The binder covered a mostly helical surface on a death domain-containing protein from Haloarculaceae, where aromatic and aliphatic side chains lay beside several glutamates and a short loop. Every structure here was computed, and every binding outcome came from a prediction rather than a measurement.

Target sequence: MDPLTPFDDDLIEQAAAEAGLDAVTLRERLVDHHDHAATTPGIDELVMEWRRFLPYEPLVERTADAYLLAVESSIWTEFGQQLSLSDTELRAIKSVHDAQARRVVDGSNFDGYDAMVLRR

Starting binder sequence: PPAFDGLSQMEIALAGKAAREMIMKYIREHGYLPPEVEEELYRQAAEIGKRIYAEQMAARRNQ

Backbone model:
């Protein structure tokens, strides 16, 4: 299954263009984020443990293809450090996740948080 | 649980996984989970989550 299934291609292309990144590079970074979550500790496990122990509800919506999550910005910083992302790469990835999430649900669901989309 | 106070979100996910594994093992071996054992397992899980996260951060610095 393609880890980028939840993402619309036009959003990826637009984010790459806006960031001055090659679109193939941005796709690779999006896959890197997914693969890290899938193995450390695992996507279902991240969602389950975050729902059990965070002081707020991180799961905004569950679709056939994805979990839509509200996360603290520090989580994106942690992923950026784990994956050795440049500031430009991290910003581009976050913008794709945000834009995709806002196509699915109203953006007020993410007030105070960043969006993160993980493939189911 | 209070043992998870102060953990980052990644540490919480790692600690939660460790706690679940240890609790399941204990129940499998003993048939029940005393409250004082549960509390100790959460404390151990918090330390495990912090250690695994620190190891991941150290591995990043060595890349």

The 63-residue binder laid its first helix across the target's Pro41, Leu46, Trp50 and Ile75, with binder Arg20 forming a salt bridge to target Glu49. Its second helix reached the target's Glu78 and Gln82, and both helices and the N-terminal loop touched target Phe53. The starting design served as the initial running best.

The first variant changed Ala13 to Tyr and Met57 to His. Ala13 had rested on the target's Pro41, Leu46 and Trp50, while Met57 only grazed Gln81 and Gln82. Benchmarked against the running best, the variant ranked lower for predicted binding. No reliable pose emerged. A tyrosine ring may have overfilled the alanine's space, though the histidine could also have contributed.

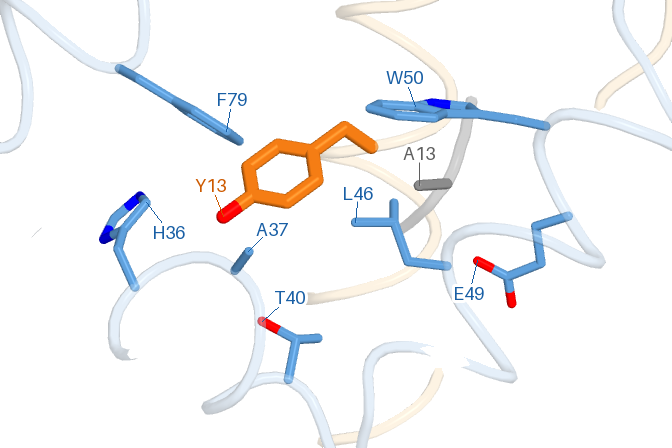
Ala13 to Tyr near target Leu46 and Trp50, with the old side chain gray, the new one orange and target residues blue. Each close-up shows one of several predicted models, with close polar atoms joined by dashes; the text counts only contacts that most of the models share.

Next came Ile12 to Thr and Arg60 to His, at positions touching the target's Phe53 and Gln82, respectively. With these edits, the binder was predicted to bind about equally well, and neither was kept. Thr12 still met Phe53. His60 lay against target Gln82 and Leu83 and hydrogen-bonded to the Gln82 backbone, while binder Gln56 reached target Thr40. The added contacts brought no evident net benefit.

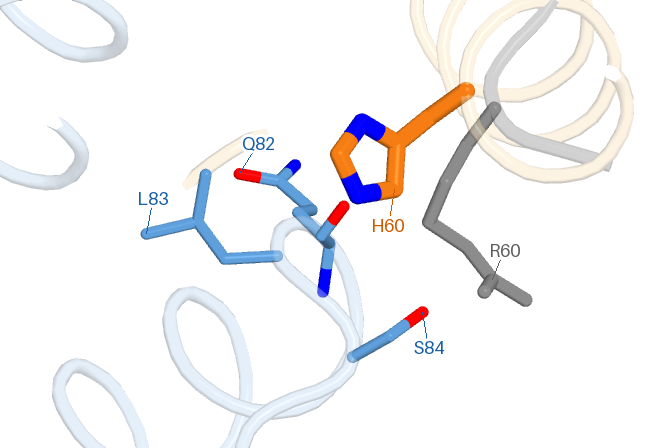
Arg60 to His beside target Gln82, Leu83 and Ser84, with the old binder laid onto the new pose.

Ala13 to Asn was paired with Tyr42 to His. The alanine had faced the target's Pro41, Leu46 and Trp50, and the tyrosine, on the second helix, had leaned on Phe53. Predicted binding went down, and the placement became uncertain. Both edits put more polar groups against nonpolar surface, so either could have been responsible.

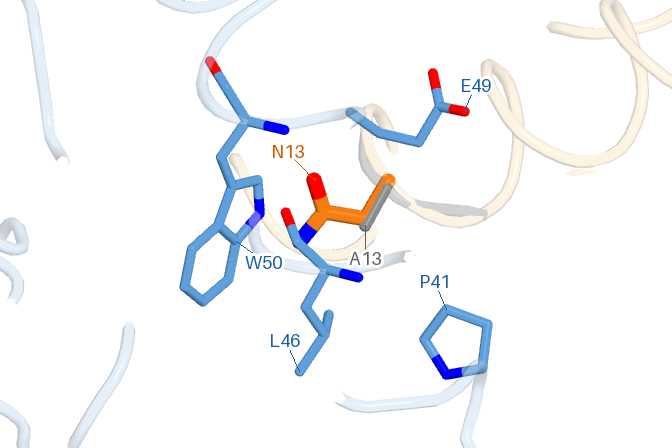
Ala13 to Asn near target Pro41, Leu46 and Trp50, with the variant laid onto the earlier design's pose.

Another variant carried Phe4 to Tyr and Leu14 to Lys. Phe4, in the N-terminal loop, had touched target Phe53, and Leu14, on the first helix, had touched Pro41. This binder was expected to stick far less well than the running best, and it had no dependable pose. A charge beside the proline or a hydroxyl beside the phenylalanine might have disrupted nonpolar packing.

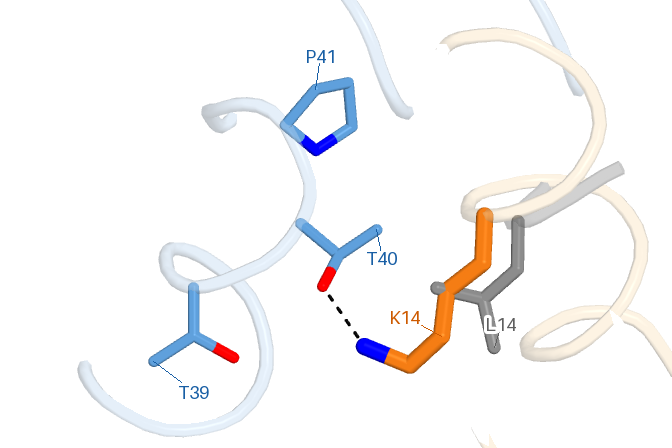
Leu14 to Lys beside target Thr39, Thr40 and Pro41.

Pro1 to Glu and Ala13 to Leu replaced the terminal residue touching target Phe53 and the small one over Leu46 and Trp50. The predicted binding call was much weakened, with no trustworthy pose. Leucine kept position 13 nonpolar, which hinted that size mattered there, although the new glutamate clouded that inference.

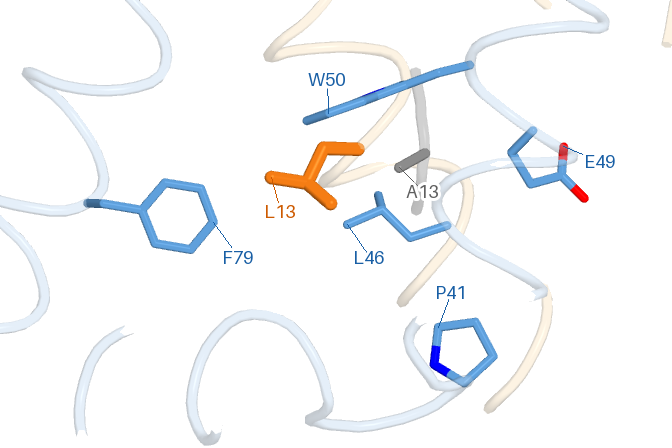
Ala13 to Leu near target Pro41, Leu46 and Trp50.

Gly16 to Tyr was tried alone. This first-helix glycine had only brushed the target's Glu49, Arg52 and Phe53. Set against the running best, the variant ranked far lower for predicted binding and could not be placed with confidence. The helix probably passed too close to the target here to admit a ring, so sparse contacts had not meant spare room.

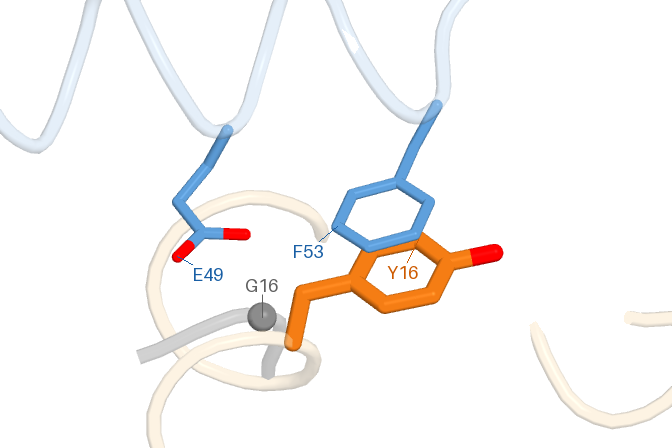
Gly16 to Tyr beside target Glu49 and Phe53.

Met10 to Asn altered a first-helix residue nestled among the target's Leu46, Ile75, Glu78 and Phe79. With that edit, the binder was predicted to bind worse, and its pose was unresolved. Methionine's long, flexible, nonpolar chain likely filled this largely hydrophobic hollow in a way that a short, polar amide could not.

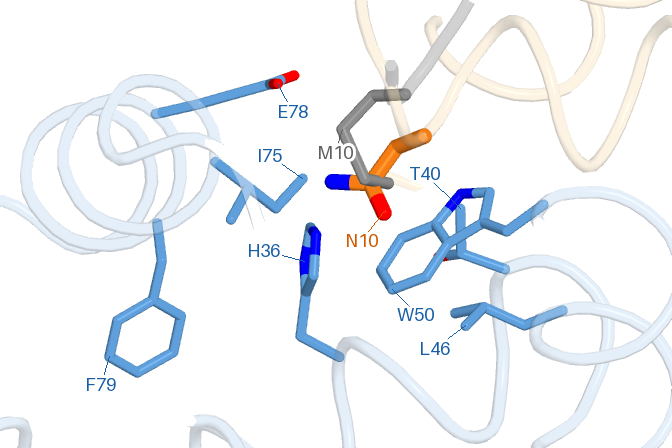
Met10 to Asn among target Leu46, Ile75, Glu78 and Phe79.

Phe4 to Ile and Tyr42 to Arg replaced two rings that had both touched target Phe53. Predicted binding fell sharply, and no convincing pose remained. Lost aromatic packing was a plausible cause, as was a new positive charge near target Arg52, but the edits could not be separated.

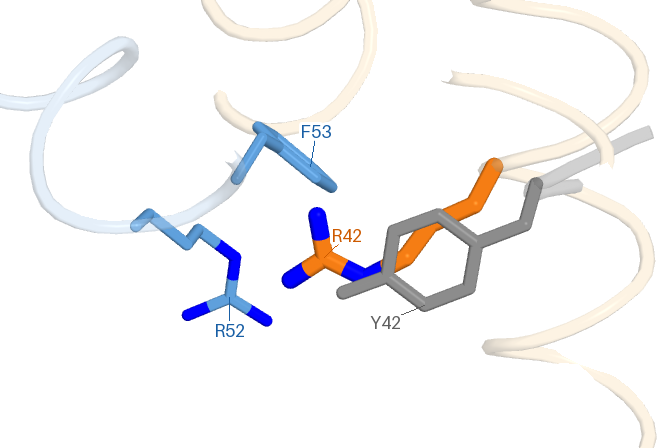
Tyr42 to Arg beside target Arg52 and Phe53.

Arg60 to Gly removed a side chain near the end of the second helix that had lain against target Gln82. The resulting binder was expected to stick about as well as the running best, which stayed in place. Gly60 merely skimmed the target's Gln82 and Ser84, and binder Met10 lost touch with target Glu78. The arginine apparently contributed little.

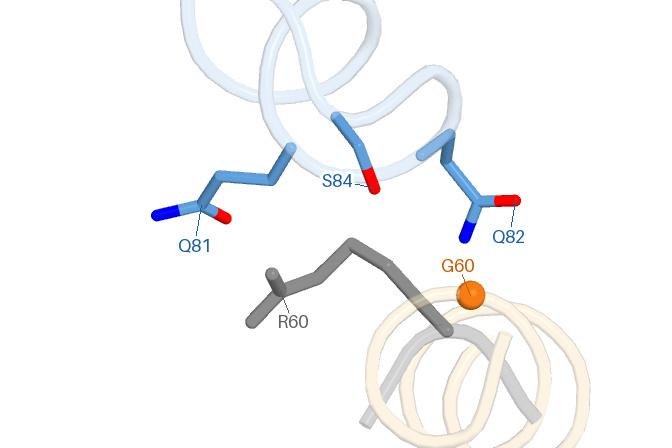
Arg60 to Gly near target Gln81, Gln82 and Ser84.

Gln9 to Arg came with Gly16 to Asn. Gln9 had contacted the target's Trp50, Leu54 and Ile75 and made a backbone hydrogen bond with Trp50, whereas Gly16 had scarcely met the target. The computed call on binding was weaker, with no settled pose. Both edits added bulk, and the arginine brought charge to a nonpolar patch, so either might have kept the helix from seating.

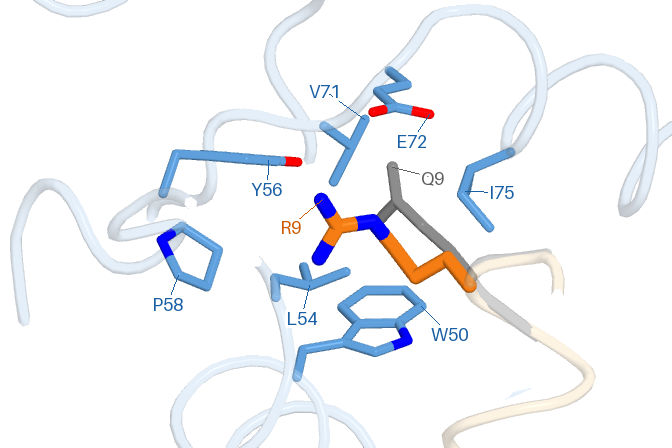
Gln9 to Arg near target Trp50, Leu54 and Ile75, with the variant laid onto the earlier design's pose.

Gln9 to Ala came with Leu14 to Tyr. The glutamine had sat against the target's Trp50, Leu54 and Ile75, and the leucine against Pro41. Compared with the running best, the variant ranked far higher for predicted binding, and both edits were carried forward. Ala9 gave up Leu54 but kept Trp50 and Ile75, with backbone hydrogen bonds to Trp50 and now Glu78. Tyr14 lay on the target's Thr40 and Pro41 and hydrogen-bonded to Thr39 and the Thr40 backbone. The smaller residue may have let the helix settle while the tyrosine gripped the loop, though neither was tested alone.

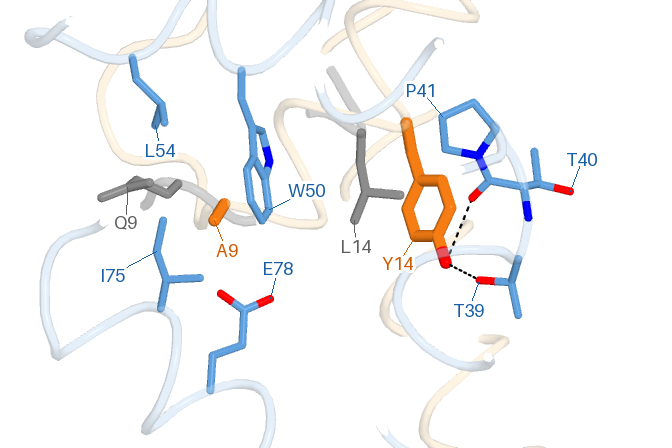
Gln9 to Ala and Leu14 to Tyr, with target Thr39, Thr40, Pro41, Trp50, Ile75 and Glu78.

On this new background, Phe4 to Gln and Tyr42 to Arg replaced the rings resting on target Phe53. With these edits, the binder was predicted to bind far worse. Gln4 still touched Phe53, but binder Pro1 no longer did, and Arg42 lay against target Arg52 instead. Repulsion between the arginines and thinner cover over Phe53 were both likely costs.

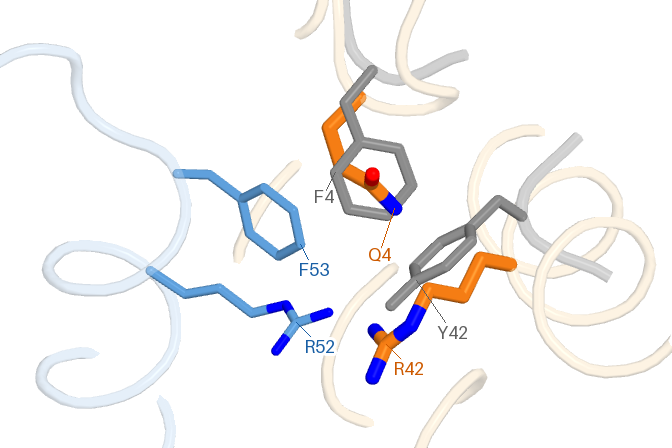
Tyr42 to Arg and Phe4 to Gln beside target Arg52 and Phe53.

Ala9 to Ile and Ala13 to Met changed residues that had touched the target's Trp50 and Ile75, and its Pro41 and Leu46, respectively. Predicted binding dropped steeply, leaving no credible pose. Both replacements were hydrophobic, so crowding seemed a likelier explanation than mismatched polarity.

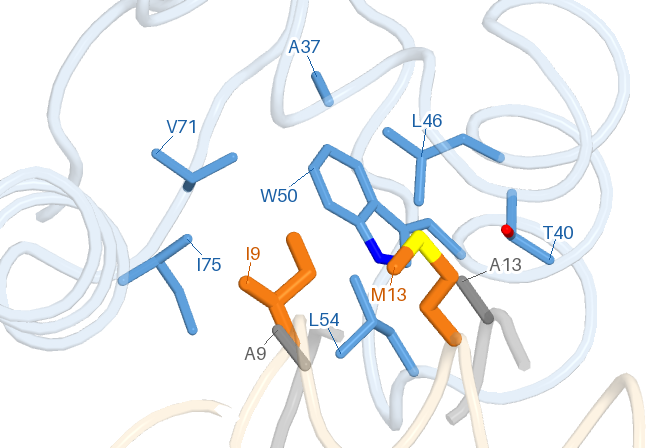
Ala9 to Ile and Ala13 to Met near target Leu46, Trp50 and Ile75.

Met22 to Leu was combined with Met57 to Glu. Met22, on the first helix, had no lasting target contact, and Met57, on the second, had touched target Gln82. This binder was expected to stick better and became the running best. Leu22 stayed clear of the target, and Glu57 only grazed its His36 and Gln82. Binder Met10 lost a backbone hydrogen bond with target Glu78, and binder Arg20 lost contact with target Met48. The contacts did not explain the gain.

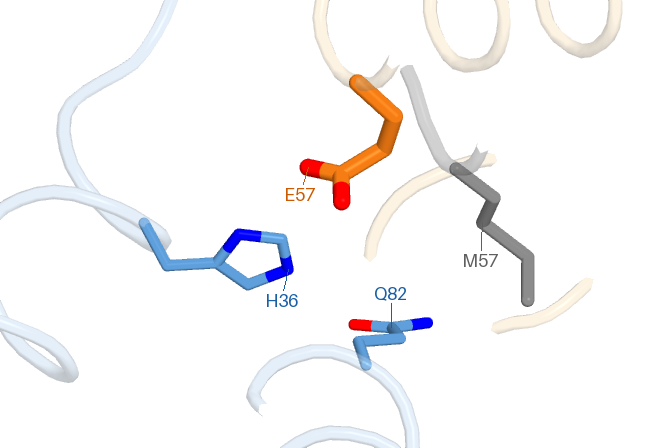
Met57 to Glu near target His36 and Gln82.

Ile52 to Glu changed a second-helix residue with no persistent target contact. The predicted binding call improved, and the edit was kept. Glu52 also stayed off the target, but binder Gln56 now touched target Thr39. The effect was presumably indirect, perhaps a small shift of the helix toward the target's loop.

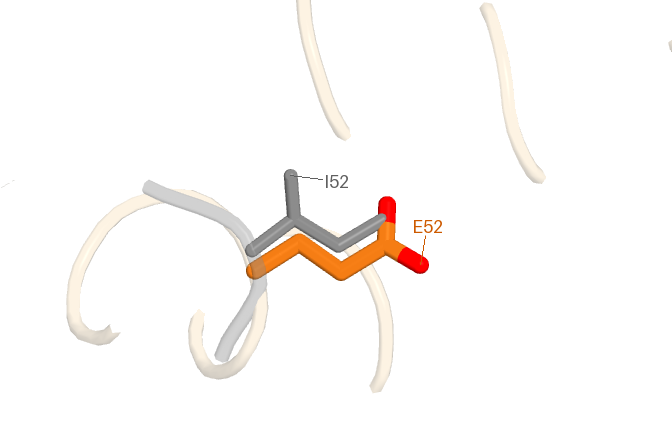
Ile52 to Glu, with no target residue close enough to be drawn.

Pro1 to Leu and Ser8 to Asp both lay in the N-terminal loop, where Pro1 had touched target Phe53 and Ser8 had brushed Glu78 and Gln82. Benchmarked against the running best, the variant ranked about equally for predicted binding and was set aside. Leu1 kept the Phe53 contact. Asp8 hydrogen-bonded to Gln82 but pressed against the like-charged Glu78, effects that may have cancelled.

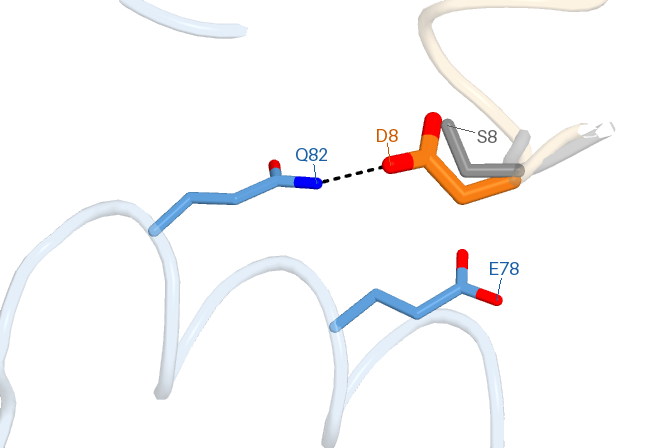
Ser8 to Asp beside target Glu78 and Gln82.

Ala13 to Asn was also paired with Lys17 to Leu. Ala13 had rested on target Leu46, and Lys17, a helical turn away, on Pro41 and Glu45. With both edits, the binder was predicted to bind far worse, and no firm pose was found. Asparagine may have crowded the interface, and leucine removed a positive charge beside an acidic residue, but their shares were unclear.

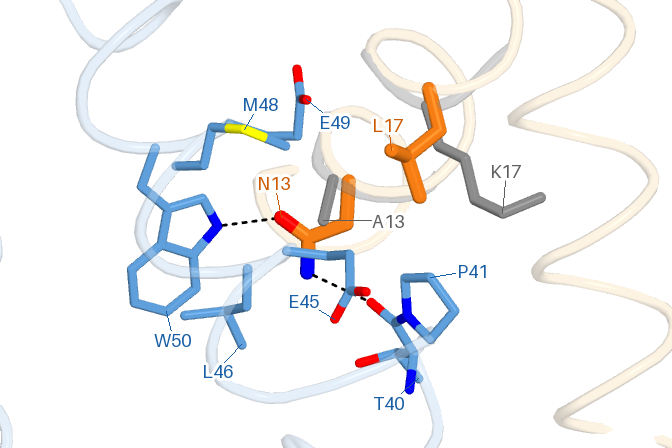
Ala13 to Asn and Lys17 to Leu near target Pro41, Glu45 and Leu46.

The overall best design carried Gln9 to Ala, Leu14 to Tyr, Met22 to Leu, Ile52 to Glu and Met57 to Glu. Its modelled interface was confident, and it ranked far above the start for predicted binding.

Final binder sequence: PPAFDGLSAMEIAYAGKAARELIMKYIREHGYLPPEVEEELYRQAAEIGKREYAEQEAARRNQ

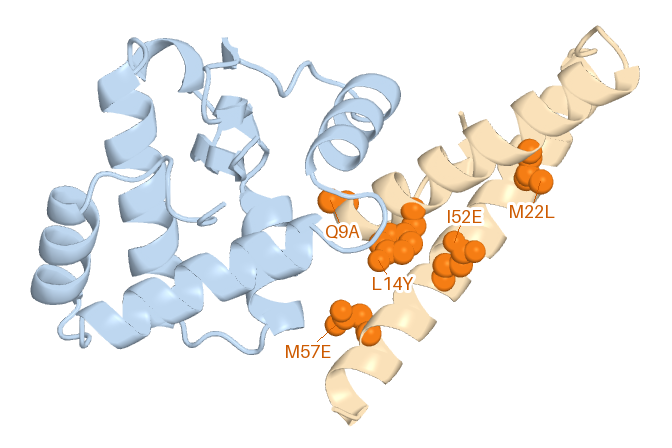
The whole final complex, with the target pale blue, the binder pale orange and side chains that differ from the start as orange spheres.

Against this target, the predictions favored a close-fitting first helix with small residues at binder positions 9, 13 and 16: alanine against target Trp50 and Ile75, alanine against Leu46, and glycine near Glu49. Every variant that enlarged one of these fared worse, although only position 16 was tested alone. Between them, the models favored a long nonpolar residue at binder position 10, where methionine finally lay among the target's His36, Ala37, Leu46 and Phe79. Tyrosine at position 14 appeared to suit the target's Thr39 and Thr40 by offering both packing and hydrogen bonding.

Around that core, the favored design kept binder Phe4 and Tyr42 on target Phe53, with Pro1 and Ile12 as more tolerant neighbors. It retained binder Lys17 by target Glu45, Arg20 paired with Glu49, and Tyr53 hydrogen-bonded to His36 and Gln82, though none was tested in isolation. Binder position 60 tolerated very different residues, and glutamate was preferred to isoleucine at 52 despite lying off the interface. The predictions argued against bulk beneath the first helix, a short polar residue at position 10, and trading the rings around target Phe53 for side chains that brought more positive charge toward its Arg52.